Engineer: What are we starting with, and how does it sit?

The target, a bacterial winged helix-turn-helix domain-containing protein: MQETIGMTAGLVWNYLNTNGPATTLKLKSALGISNSQLHLALGWLARENKIEITQLKHTCRISLGQ

The starting antibody Fv: VH: QVQLQESGPGLVKPSETLSLTCTVSGGSVSDSKYYWGWIRQPPGKGLEWIGSILTSEVTLYNPSLKSRVTISVDTSKNQFSLKMNSMTAADTAVYYCARFPFNDDDDSSREARFLILYWGQGTLVTVSS VL: QSALTQPPSVSGAPGQRVAISCTGSSAGIIYYYNVHWYQQLPRTAPKLLIYGENNRPSGVPDRFSGSQSGTSASLVITGLQPEDEADYFCQSYDPGLVLHVFGTGTKVTVL

Structure prediction before any mutation:
Amino acid sequence: MQETIGMTAGLVWNYLNTNGPATTLKLKSALGISNSQLHLALGWLARENKIEITQLKHTCRISLGQ
Amino acid sequence: QVQLQESGPGLVKPSETLSLTCTVSGGSVSDSKYYWGWIRQPPGKGLEWIGSILTSEVTLYNPSLKSRVTISVDTSKNQFSLKMNSMTAADTAVYYCARFPFNDDDDSSREARFLILYWGQGTLVTVSS
Amino acid sequence: QSALTQPPSVSGAPGQRVAISCTGSSAGIIYYYNVHWYQQLPRTAPKLLIYGENNRPSGVPDRFSGSQSGTSASLVITGLQPEDEADYFCQSYDPGLVLHVFGTGTKVTVL
């Protein structure tokens, strides 16, 4: 794991800020990041109270927190 | 092994809709490890990505074109398609279909993210009045 | 608009070394994502030449190499040969615009 979790978290945050809520598949596709990179970044953002994670049927929707 | 072949009209009138199809052989358009995309090149100029599709629910479009572009997949024919509305002379270009990797495995594919190994032969589309 | 800037042309005599730069205009284009390089012969589709920083697909001679640092990438051709006369494009990704970005293109001329 050579890339910083914080840099990936920054990419995710910027995407959500510009494009609104997104599924985990959309985030991986649009940012070209792996499932593990995404979930580490989501953990980072969740710890900082920056996002909300909404469980859907077979995926999650990620949105910026208030 | 994988081969991509564009088909569609070579001539489109201004304001009309371009419709192109890419036939995939030696692989499956449903393979979740790949995006299927369109790239164009005006004569004598550079390359411009138009958009890509992974599933019917995940499409990505060039922001400058997204208002008039639709990409779709027909799994029964192993094809994907481009529709581009409101064509103008500026849209005259060679149109290529292409395959992009989608790889959510951590280890070996970082260096191959977004590379384009497989291109179609290209089809010239002229928009003439 | 995002851009990857390349010199319009470079030239060299057979056997010489030429280098082609590719410079990103936006933060994150080259820094976070690897650059890929394509060779395009006249009236043909682009062909992958170098992917990632410096990986050659099968069939690409070892006189082609790549590097990247900061917001720049470079393609180097050593031992330049007449068949290397072509257009060369870099490619990367702009995550801010969700956009695959190609360089402006460089024509290599063999003198």
């Amino acid at each position: 794991m050579q890339e910083t979790i914080g840099m990936t978290a920054g990419l995710v945050w910027n995407y959500l800020n510009t494009n609104g809520p997104a599924t985990t598949l959309k985030l991986k596709s649009a940012l070209g990041i792996s499932n593990s990179q995404l979930h580490l970044a989501l953990g980072w953002l969740a710890r900082e109270n920056k996002i909300e994670i909404t469980q859907l049927k077979h995926t999650c929707r990620i949105s910026l927190g208030q | 092994q994988v081969q991509l072949q564009e088909s569609g009209p070579g001539l489109v009138k201004p304001s009309e809709t371009l419709s192109l199809t890419c036939t995939v052989s030696g692989g499956s358009v449903s393979d979740s490890k790949y995006y299927w995309g369109w790239i164009r090149q005006p004569p004598g100029k550079g390359l411009e990505w138009i958009g890509s599709i992974l599933t019917s629910e995940v499409t990505l479009y060039n922001p400058s074109l997204k208002s008039r572009v639709t990409i779709s997949v027909d799994t029964s024919k192993n094809q994907f398609s481009l529709k581009m509305n409101s064509m103008t002379a500026a849209d005259t270009a060679v149109y290529y279909c292409a395959r992009f990797p989608f790889n959510d495995d951590d280890d070996s594919s970082r260096e191959a993210r977004f590379l384009i190994l497989y291109w179609g032969q290209g089809t010239l589309v002229t928009v003439s009045s | 608009q995002s851009a990857l800037t390349q010199p319009p042309s470079v030239s060299g005599a057979p056997g010489q070394r030429v280098a082609i730069s590719c410079t990103g205009s936006s933060a994150g284009i080259i820094y976070y994502y690897n650059v890929h390089w394509y060779q395009q012969l006249p009236r043909t589709a682009p062909k992958l030449l170098i992917y990632g920083e410096n990986n050659r697909p099968s069939g690409v001679p070892d006189r082609f190499s790549g590097s990247q640092s900061g917001t720049s990438a470079s393609l180097v051709i050593t031992g330049l040969q007449p068949e290397d006369e072509a257009d060369y494009f870099c490619q990367s990704y702009d995550p801010g615009l969700v956009l695959h970005v190609f360089g402006t293109g460089t024509k290599v001329t063999v003198l």

Analyst: Structures and outcomes here are all computed, not measured, with binding changes reflecting how a model rates each interface. Numbering is sequential along each chain; antibody residues carry VH or VL, and the rest are the target's. VH covers the target's helix around Leu25 to Ala30, and its CDR-H3 follows the Gly32 loop to Ser36. VL lies against Met7, Leu11, Tyr15, Ala30 and Leu31.

Engineer: VH Phe102 rests on Leu25, Lys28 and Ser29, while VH Arg113 touches Ile33 and hydrogen-bonds to Gly32's backbone. What's the outcome of VH Phe102→Leu with VH Arg113→Leu?

Analyst: A large predicted reduction, with no reliable placement of the antibody. Losing either the broad ring or the hydrogen-bond donor could be responsible.

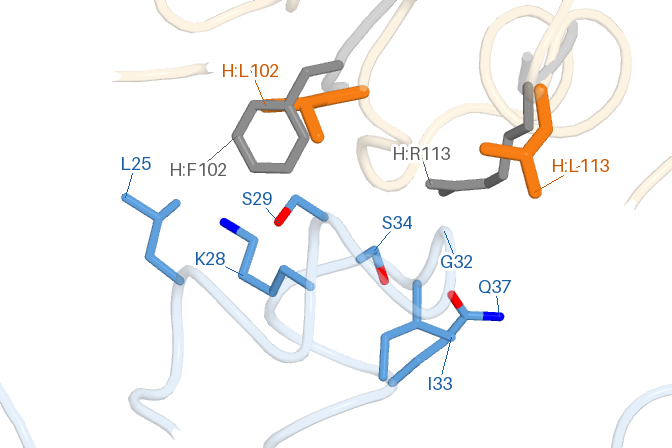
VH Phe102→Leu and VH Arg113→Leu near Leu25, Lys28 and Gly32, with old side chains gray, new ones orange and target residues blue. Throughout, dashed lines are the polar contacts of just the one model drawn; the description keeps to bonds found in a majority of the models.

Engineer: VH Tyr35 touches Ser29 and hydrogen-bonds to its backbone; VL Gly96 has no steady contact. Before I order VH Tyr35→Phe with VL Gly96→Ile, does it hurt?

Analyst: No, it's predicted to help, and becomes the running best. VH Phe35 still meets Ser29 without the bond, and VL Ile96 brushes Leu11 and Asn14. The hydroxyl seems dispensable, and isoleucine may add nonpolar cover, but I can't apportion credit.

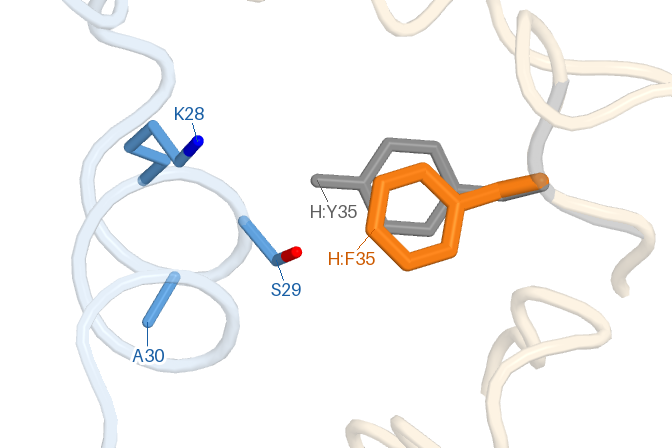
VH Tyr35→Phe beside Lys28, Ser29 and Ala30.

Engineer: VH Asp107 now hydrogen-bonds to Ser34; VH Asn103 and VL Glu53 have no steady partners. Would VH Asn103→Tyr, VH Asp107→Ser and VL Glu53→Lys bind weaker or stronger?

Analyst: Probably neither; the predictions are roughly equal, so we keep the running best. The tyrosine grazes Ile33 and Ser34, and the lysine Met1. VH Ser107 loses the bond, but VH Asp106 picks up Ser34 and Ser36, perhaps compensating.

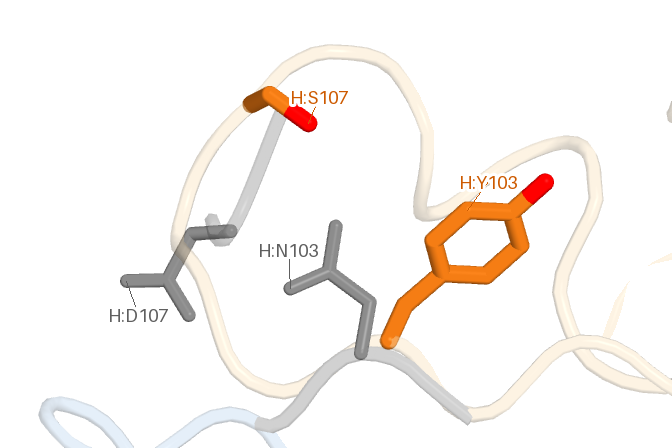
VH Asp107→Ser and VH Asn103→Tyr, with the old binder laid onto the new pose.

Engineer: VL Tyr32 lies against Met7 and Leu11, and VL Tyr93 hydrogen-bonds to Ala30's backbone. Imagine only VL Tyr32→Phe and VL Tyr93→Phe. How does affinity compare?

Analyst: Comparable in the model, so neither is kept. VL Phe32 only skims Thr8, while VL Phe93 settles against Leu31. That nonpolar contact may offset the lost bond.

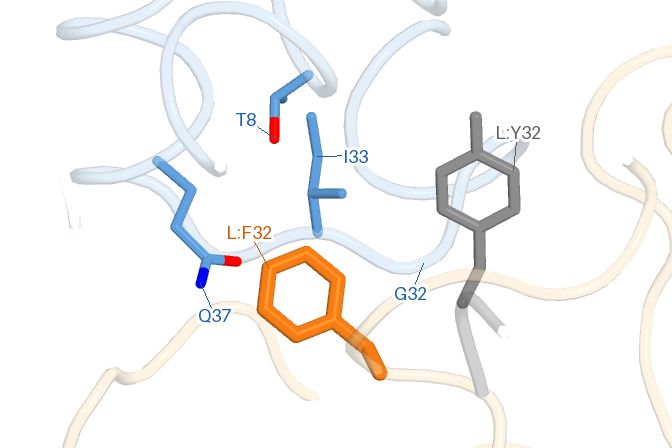
VL Tyr32→Phe near Thr8, Gly32 and Ile33, with the old binder laid onto the new pose.

Engineer: VH Ser56 has no steady contact, and VH Phe102 spans Leu25, Lys28 and Ser29. What comes of VH Ser56→Asp with VH Phe102→Trp?

Analyst: A predicted reduction. The aspartate finds no partner; the tryptophan keeps Lys28 and Ser29 but loses Leu25, as does VH Leu54. The larger ring may fit this helix less well.

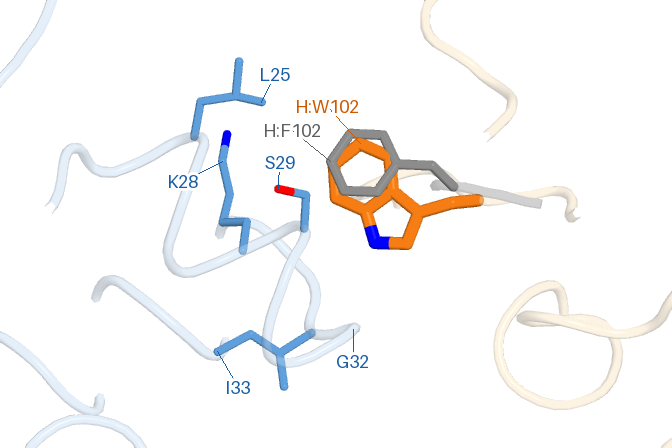
VH Phe102→Trp by Leu25, Lys28 and Ser29.

Engineer: VL Tyr33 hydrogen-bonds to Leu31's backbone; VH Asn103 and VL Glu53 remain unengaged. Does combining VH Asn103→Tyr, VL Tyr33→Thr and VL Glu53→Lys hurt?

Analyst: No, predicted binding improves, and all three enter the running best. VH Tyr103 lies against Ile33 and Ser34, VL Thr33 grazes Met1, and VL Lys53 has no steady contact. VH Arg113 gains a salt bridge to Glu3. The tyrosine and lysine were in an earlier neutral mutant, so the smaller threonine may let the loops settle, though retaining VH Asp107 could also matter.

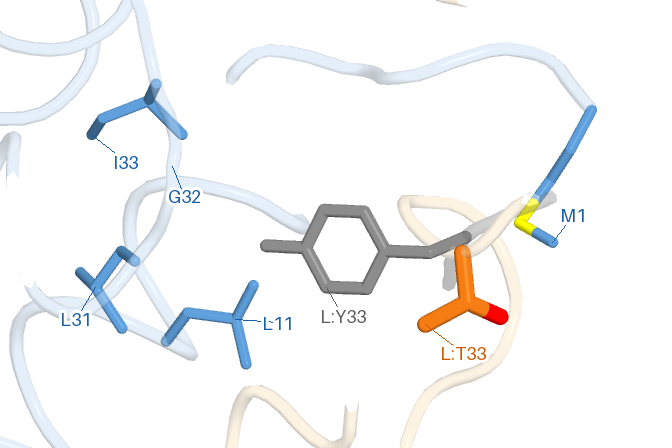
VL Tyr33→Thr near Met1, Leu11 and Leu31.

Engineer: With VH Tyr103 on Ile33 and Ser34, and VL Ile30 on Met1, would VH Tyr103→Asp plus VL Ile30→Leu be weaker or stronger?

Analyst: Much weaker, by the prediction. Both positions lose contact, and VH Asp104, Asp106 and Arg113 lose polar links. Another negative charge in this acidic loop may unsettle it, but the leucine is also suspect.

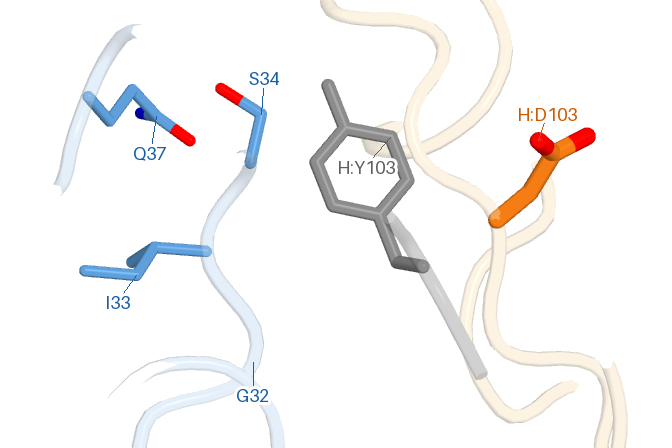
VH Tyr103→Asp near Gly32, Ile33 and Ser34.

Engineer: VH Leu60 touches Lys26 and Ala30. Imagine VH Leu60→Tyr, again with VL Ile30→Leu at the Met1 contact. How does that compare?

Analyst: Far lower predicted affinity, even though the tyrosine hydrogen-bonds to Ser29 and the backbones of Lys26 and Ala30. VL Leu30 again loses Met1. Its presence in both mutants suggests that isoleucine's shape matters, without isolating it.

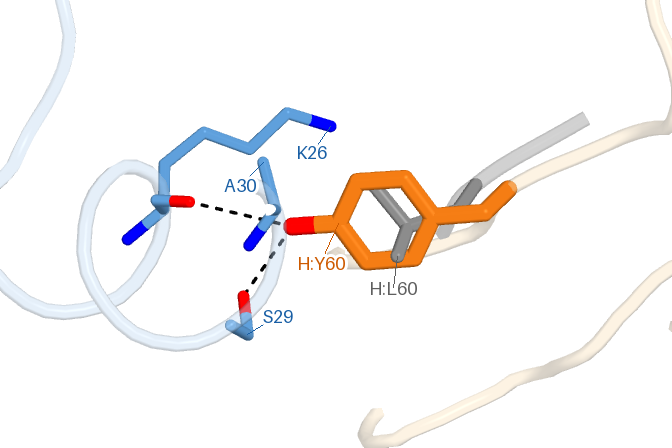
VH Leu60→Tyr beside Lys26, Ser29 and Ala30.

Engineer: VH Asp105 just brushes Ser34, which VH Tyr103 contacts along with Ile33. What's the outcome of VH Tyr103→Phe with VH Asp105→His?

Analyst: A large predicted reduction, with no trustworthy docked arrangement. The old contacts don't explain it; the loop's shape may be disturbed.

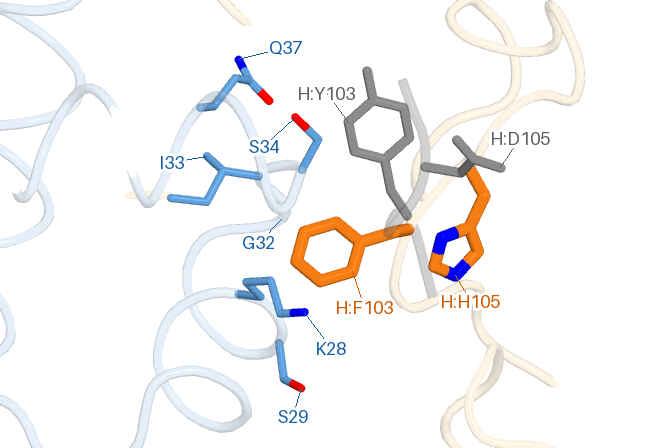
VH Tyr103→Phe and VH Asp105→His near Ile33 and Ser34, laid onto the earlier design's pose.

Engineer: VH Phe35 rests on Ser29, and VL Gly28 has no steady contact. Before I order VH Phe35→Ser with VL Gly28→Ile, does binding suffer?

Analyst: No, it's predicted to improve, making this the running best. VH Ser35 lets go of the target, while VL Ile28 meets Met7 and VL Ile96's backbone hydrogen-bonds to Asn14. Covering a nonpolar methionine plausibly helps, though the swaps aren't separated.

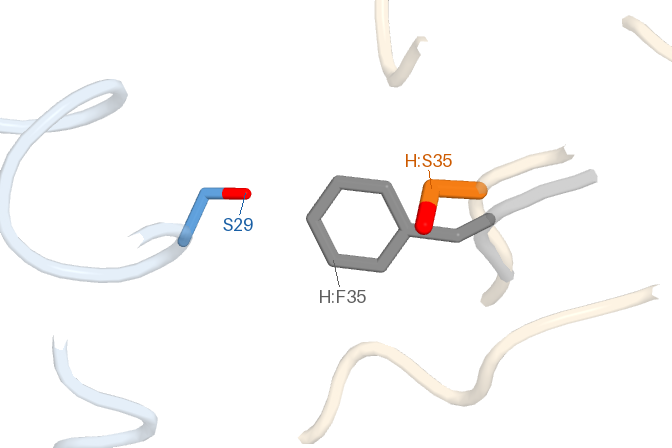
VH Phe35→Ser near Ser29.

Engineer: VH Thr59 hydrogen-bonds to Lys26 through its own backbone, and VH Tyr103 now only grazes Ile33. Is VH Thr59→Ile with VH Tyr103→Lys weaker or stronger?

Analyst: Roughly equal in the model, so neither is carried forward. The isoleucine skims Lys26 and the lysine has no steady partner. Apparently neither the bond nor the ring is essential here.

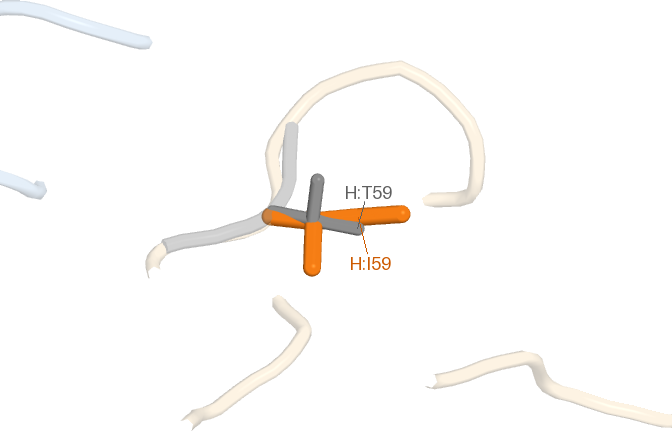
VH Thr59→Ile, with no target residue close enough to draw.

Engineer: VH Phe114 covers Gly32, VL Tyr31 brushes Met1, and VL Val98 meets Tyr15 and Ala30. How would VH Phe114→Asp, VL Tyr31→Ala and VL Val98→Ile compare?

Analyst: Much lower predicted affinity. The isoleucine keeps valine's contacts, but the other two disengage, and VH Arg110 loses its salt bridge to Glu3. Glycine leaves backbone exposed, which a ring probably covers better than a short carboxylate.

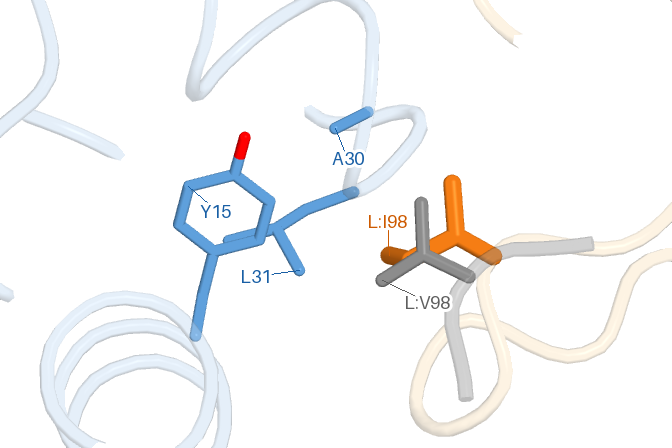
VL Val98→Ile by Tyr15, Ala30 and Leu31.

Engineer: VL Tyr32 now touches Leu11 and hydrogen-bonds to Leu31's backbone, while VH Thr59 holds Lys26. What about VH Thr59→Arg with VL Tyr32→Phe?

Analyst: A large predicted reduction. The arginine keeps the backbone bond; the phenylalanine keeps Leu11 but cannot bond to Leu31. VH Asp106 also releases Ser34 and Ser36. Phenylalanine appeared tolerated before the Leu31 bond formed, so the hydroxyl may matter now, or arginine may be unwelcome near Lys26's positive charge.

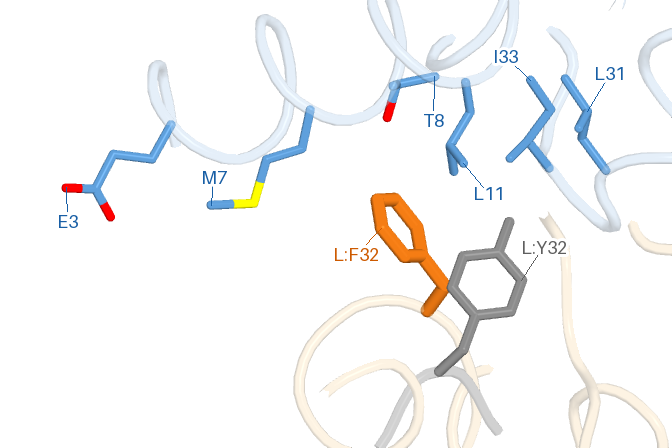
VL Tyr32→Phe near Met7, Leu11 and Leu31.

Engineer: VH Val58 sits against Leu25 and Lys26, and VL Tyr93 touches and hydrogen-bonds to Ala30. Does VH Val58→His with VL Tyr93→Arg hurt?

Analyst: Yes, predicted binding suffers badly, and the model can't settle on a complex. Both swaps bring more polar groups against largely nonpolar surface, a possible cause.

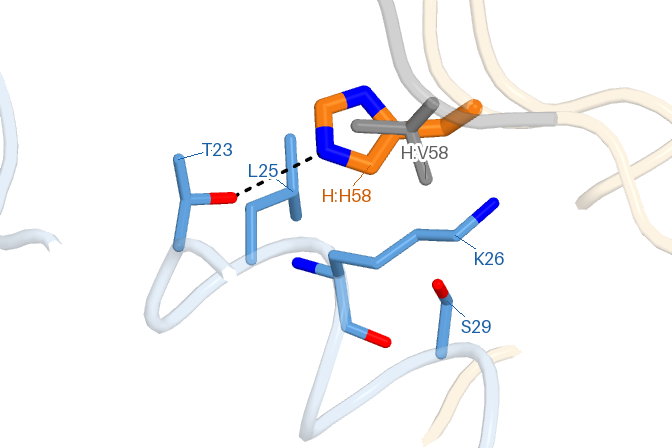
VH Val58→His near Leu25, Lys26 and Ser29.

Engineer: VH Arg110 forms a salt bridge with Glu3, and VH Phe114 covers Gly32. Would VH Arg110→Pro with VH Phe114→Met be weaker or stronger?

Analyst: Weaker, the model suggests. Methionine still covers Gly32, but proline loses Glu3, and VL Ile96's bond to Asn14 goes. The missing charge or a stiffened loop could explain it.

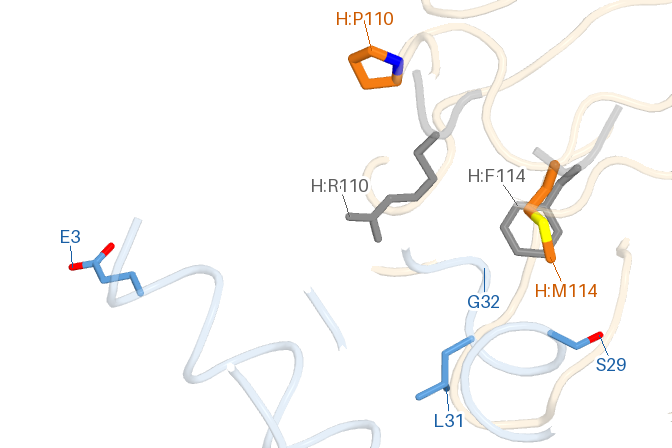
VH Phe114→Met and VH Arg110→Pro near Glu3, Leu31 and Gly32.

Engineer: VH Phe102 still spans Leu25, Lys28 and Ser29, and VL Pro95 touches Leu11. Imagine VH Phe102→Ile with VL Pro95→Ala. How does affinity compare?

Analyst: It's predicted to be far lower. Alanine retains Leu11, but isoleucine only grazes Ser29, and VH Asp106 loses its serine bonds. Mutants carrying leucine, tryptophan or isoleucine here all fall, suggesting phenylalanine fits best, though each has a second swap.

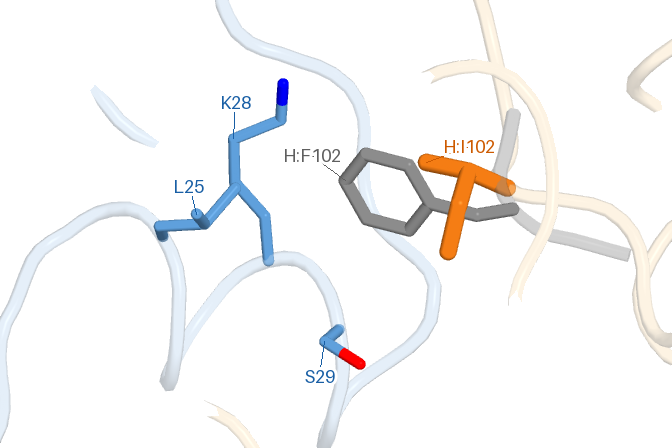
VH Phe102→Ile by Leu25, Lys28 and Ser29.

Engineer: VH Thr59 bonds to Lys26, VL Tyr31 brushes Met1, and VL Tyr93 bonds to Ala30. What's the outcome of VH Thr59→Ser, VL Tyr31→His and VL Tyr93→Asp?

Analyst: A large predicted reduction, with no dependable binding geometry. At VL position 93, phenylalanine appears in a neutral mutant and charged residues in sharply worse ones, so I suspect the ring matters.

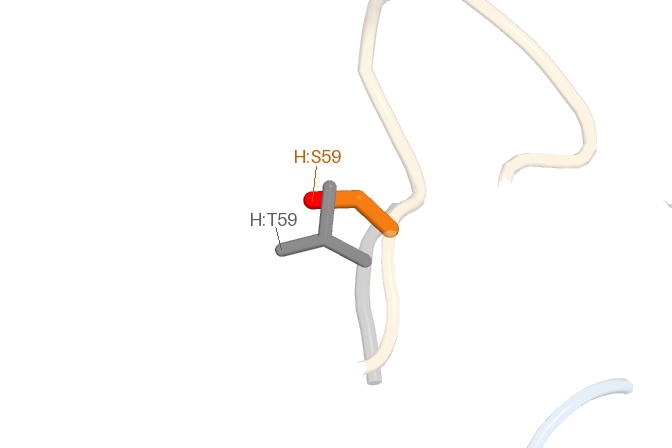
VH Thr59→Ser, with no target residue close enough to draw.

Engineer: VH Asp106 hydrogen-bonds to Ser34 and Ser36, VH Arg113 to Gly32 and Gln37, and VH Phe114 covers Gly32. Do VH Asp106→Gln, VH Arg113→Ser and VH Phe114→Tyr hurt?

Analyst: Yes, predicted binding falls sharply. The tyrosine adds bonds to the Leu31 and Gly32 backbones, but the glutamine and serine disengage, and the salt bridges to Lys28 and Glu3 vanish. Those losses probably outweigh the gains.

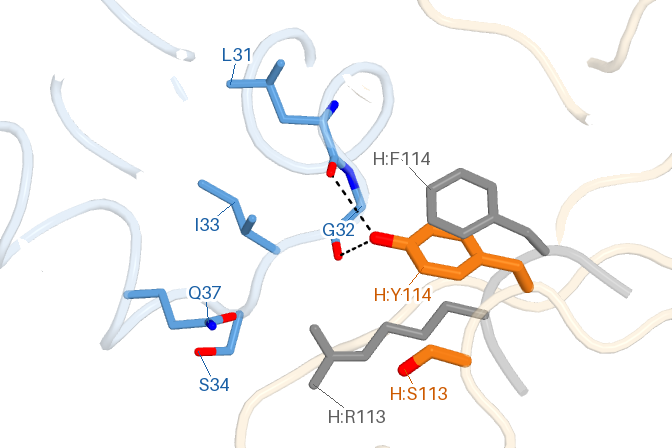
VH Phe114→Tyr and VH Arg113→Ser near Leu31, Gly32 and Gln37.

Engineer: Which design comes out best overall?

Analyst: The one carrying VH Tyr35→Ser, VH Asn103→Tyr, VL Gly28→Ile, VL Tyr33→Thr, VL Glu53→Lys and VL Gly96→Ile. It's predicted to bind far better than the start, with a confidently modelled interface.

Its sequences are: VH: QVQLQESGPGLVKPSETLSLTCTVSGGSVSDSKYSWGWIRQPPGKGLEWIGSILTSEVTLYNPSLKSRVTISVDTSKNQFSLKMNSMTAADTAVYYCARFPFYDDDDSSREARFLILYWGQGTLVTVSS VL: QSALTQPPSVSGAPGQRVAISCTGSSAIIIYYTNVHWYQQLPRTAPKLLIYGKNNRPSGVPDRFSGSQSGTSASLVITGLQPEDEADYFCQSYDPILVLHVFGTGTKVTVL

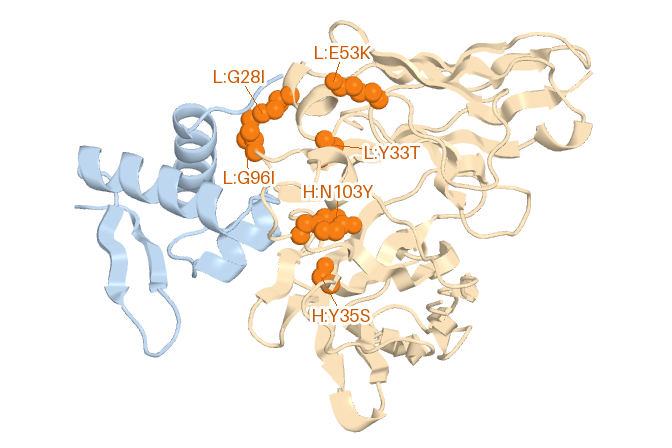
The final complex, target pale blue and binder pale orange, with side chains that differ from the start as orange spheres.

Engineer: So what does this target want?

Analyst: The predictions favor nonpolar cover on its helices: VH Leu54, Val58, Leu60 and Phe102 along Leu25 to Ala30, and VL Ile28, Pro95, Ile96 and Val98 around Met7, Leu11, Asn14 and Tyr15. They favor rings at VL Tyr32 and Tyr93, near Leu31 and Ala30, and a sizeable nonpolar side chain at VH position 114 over Gly32.

CDR-H3 supplies the polar partners: VH Asp104 for Lys28, VH Asp106 for Ser34 and Ser36, VH Arg110 for Glu3, and VH Arg113 for Gly32 and Gln37. Small residues suffice at VH position 35 and VL position 33.

With every swap made in company, individual blame stays uncertain. Still, the predictions argue against replacing VH Phe102 or VL Ile30, putting charges in place of the rings at VL position 93 or VH position 114, and trading CDR-H3's polar network for new hydrogen bonds elsewhere.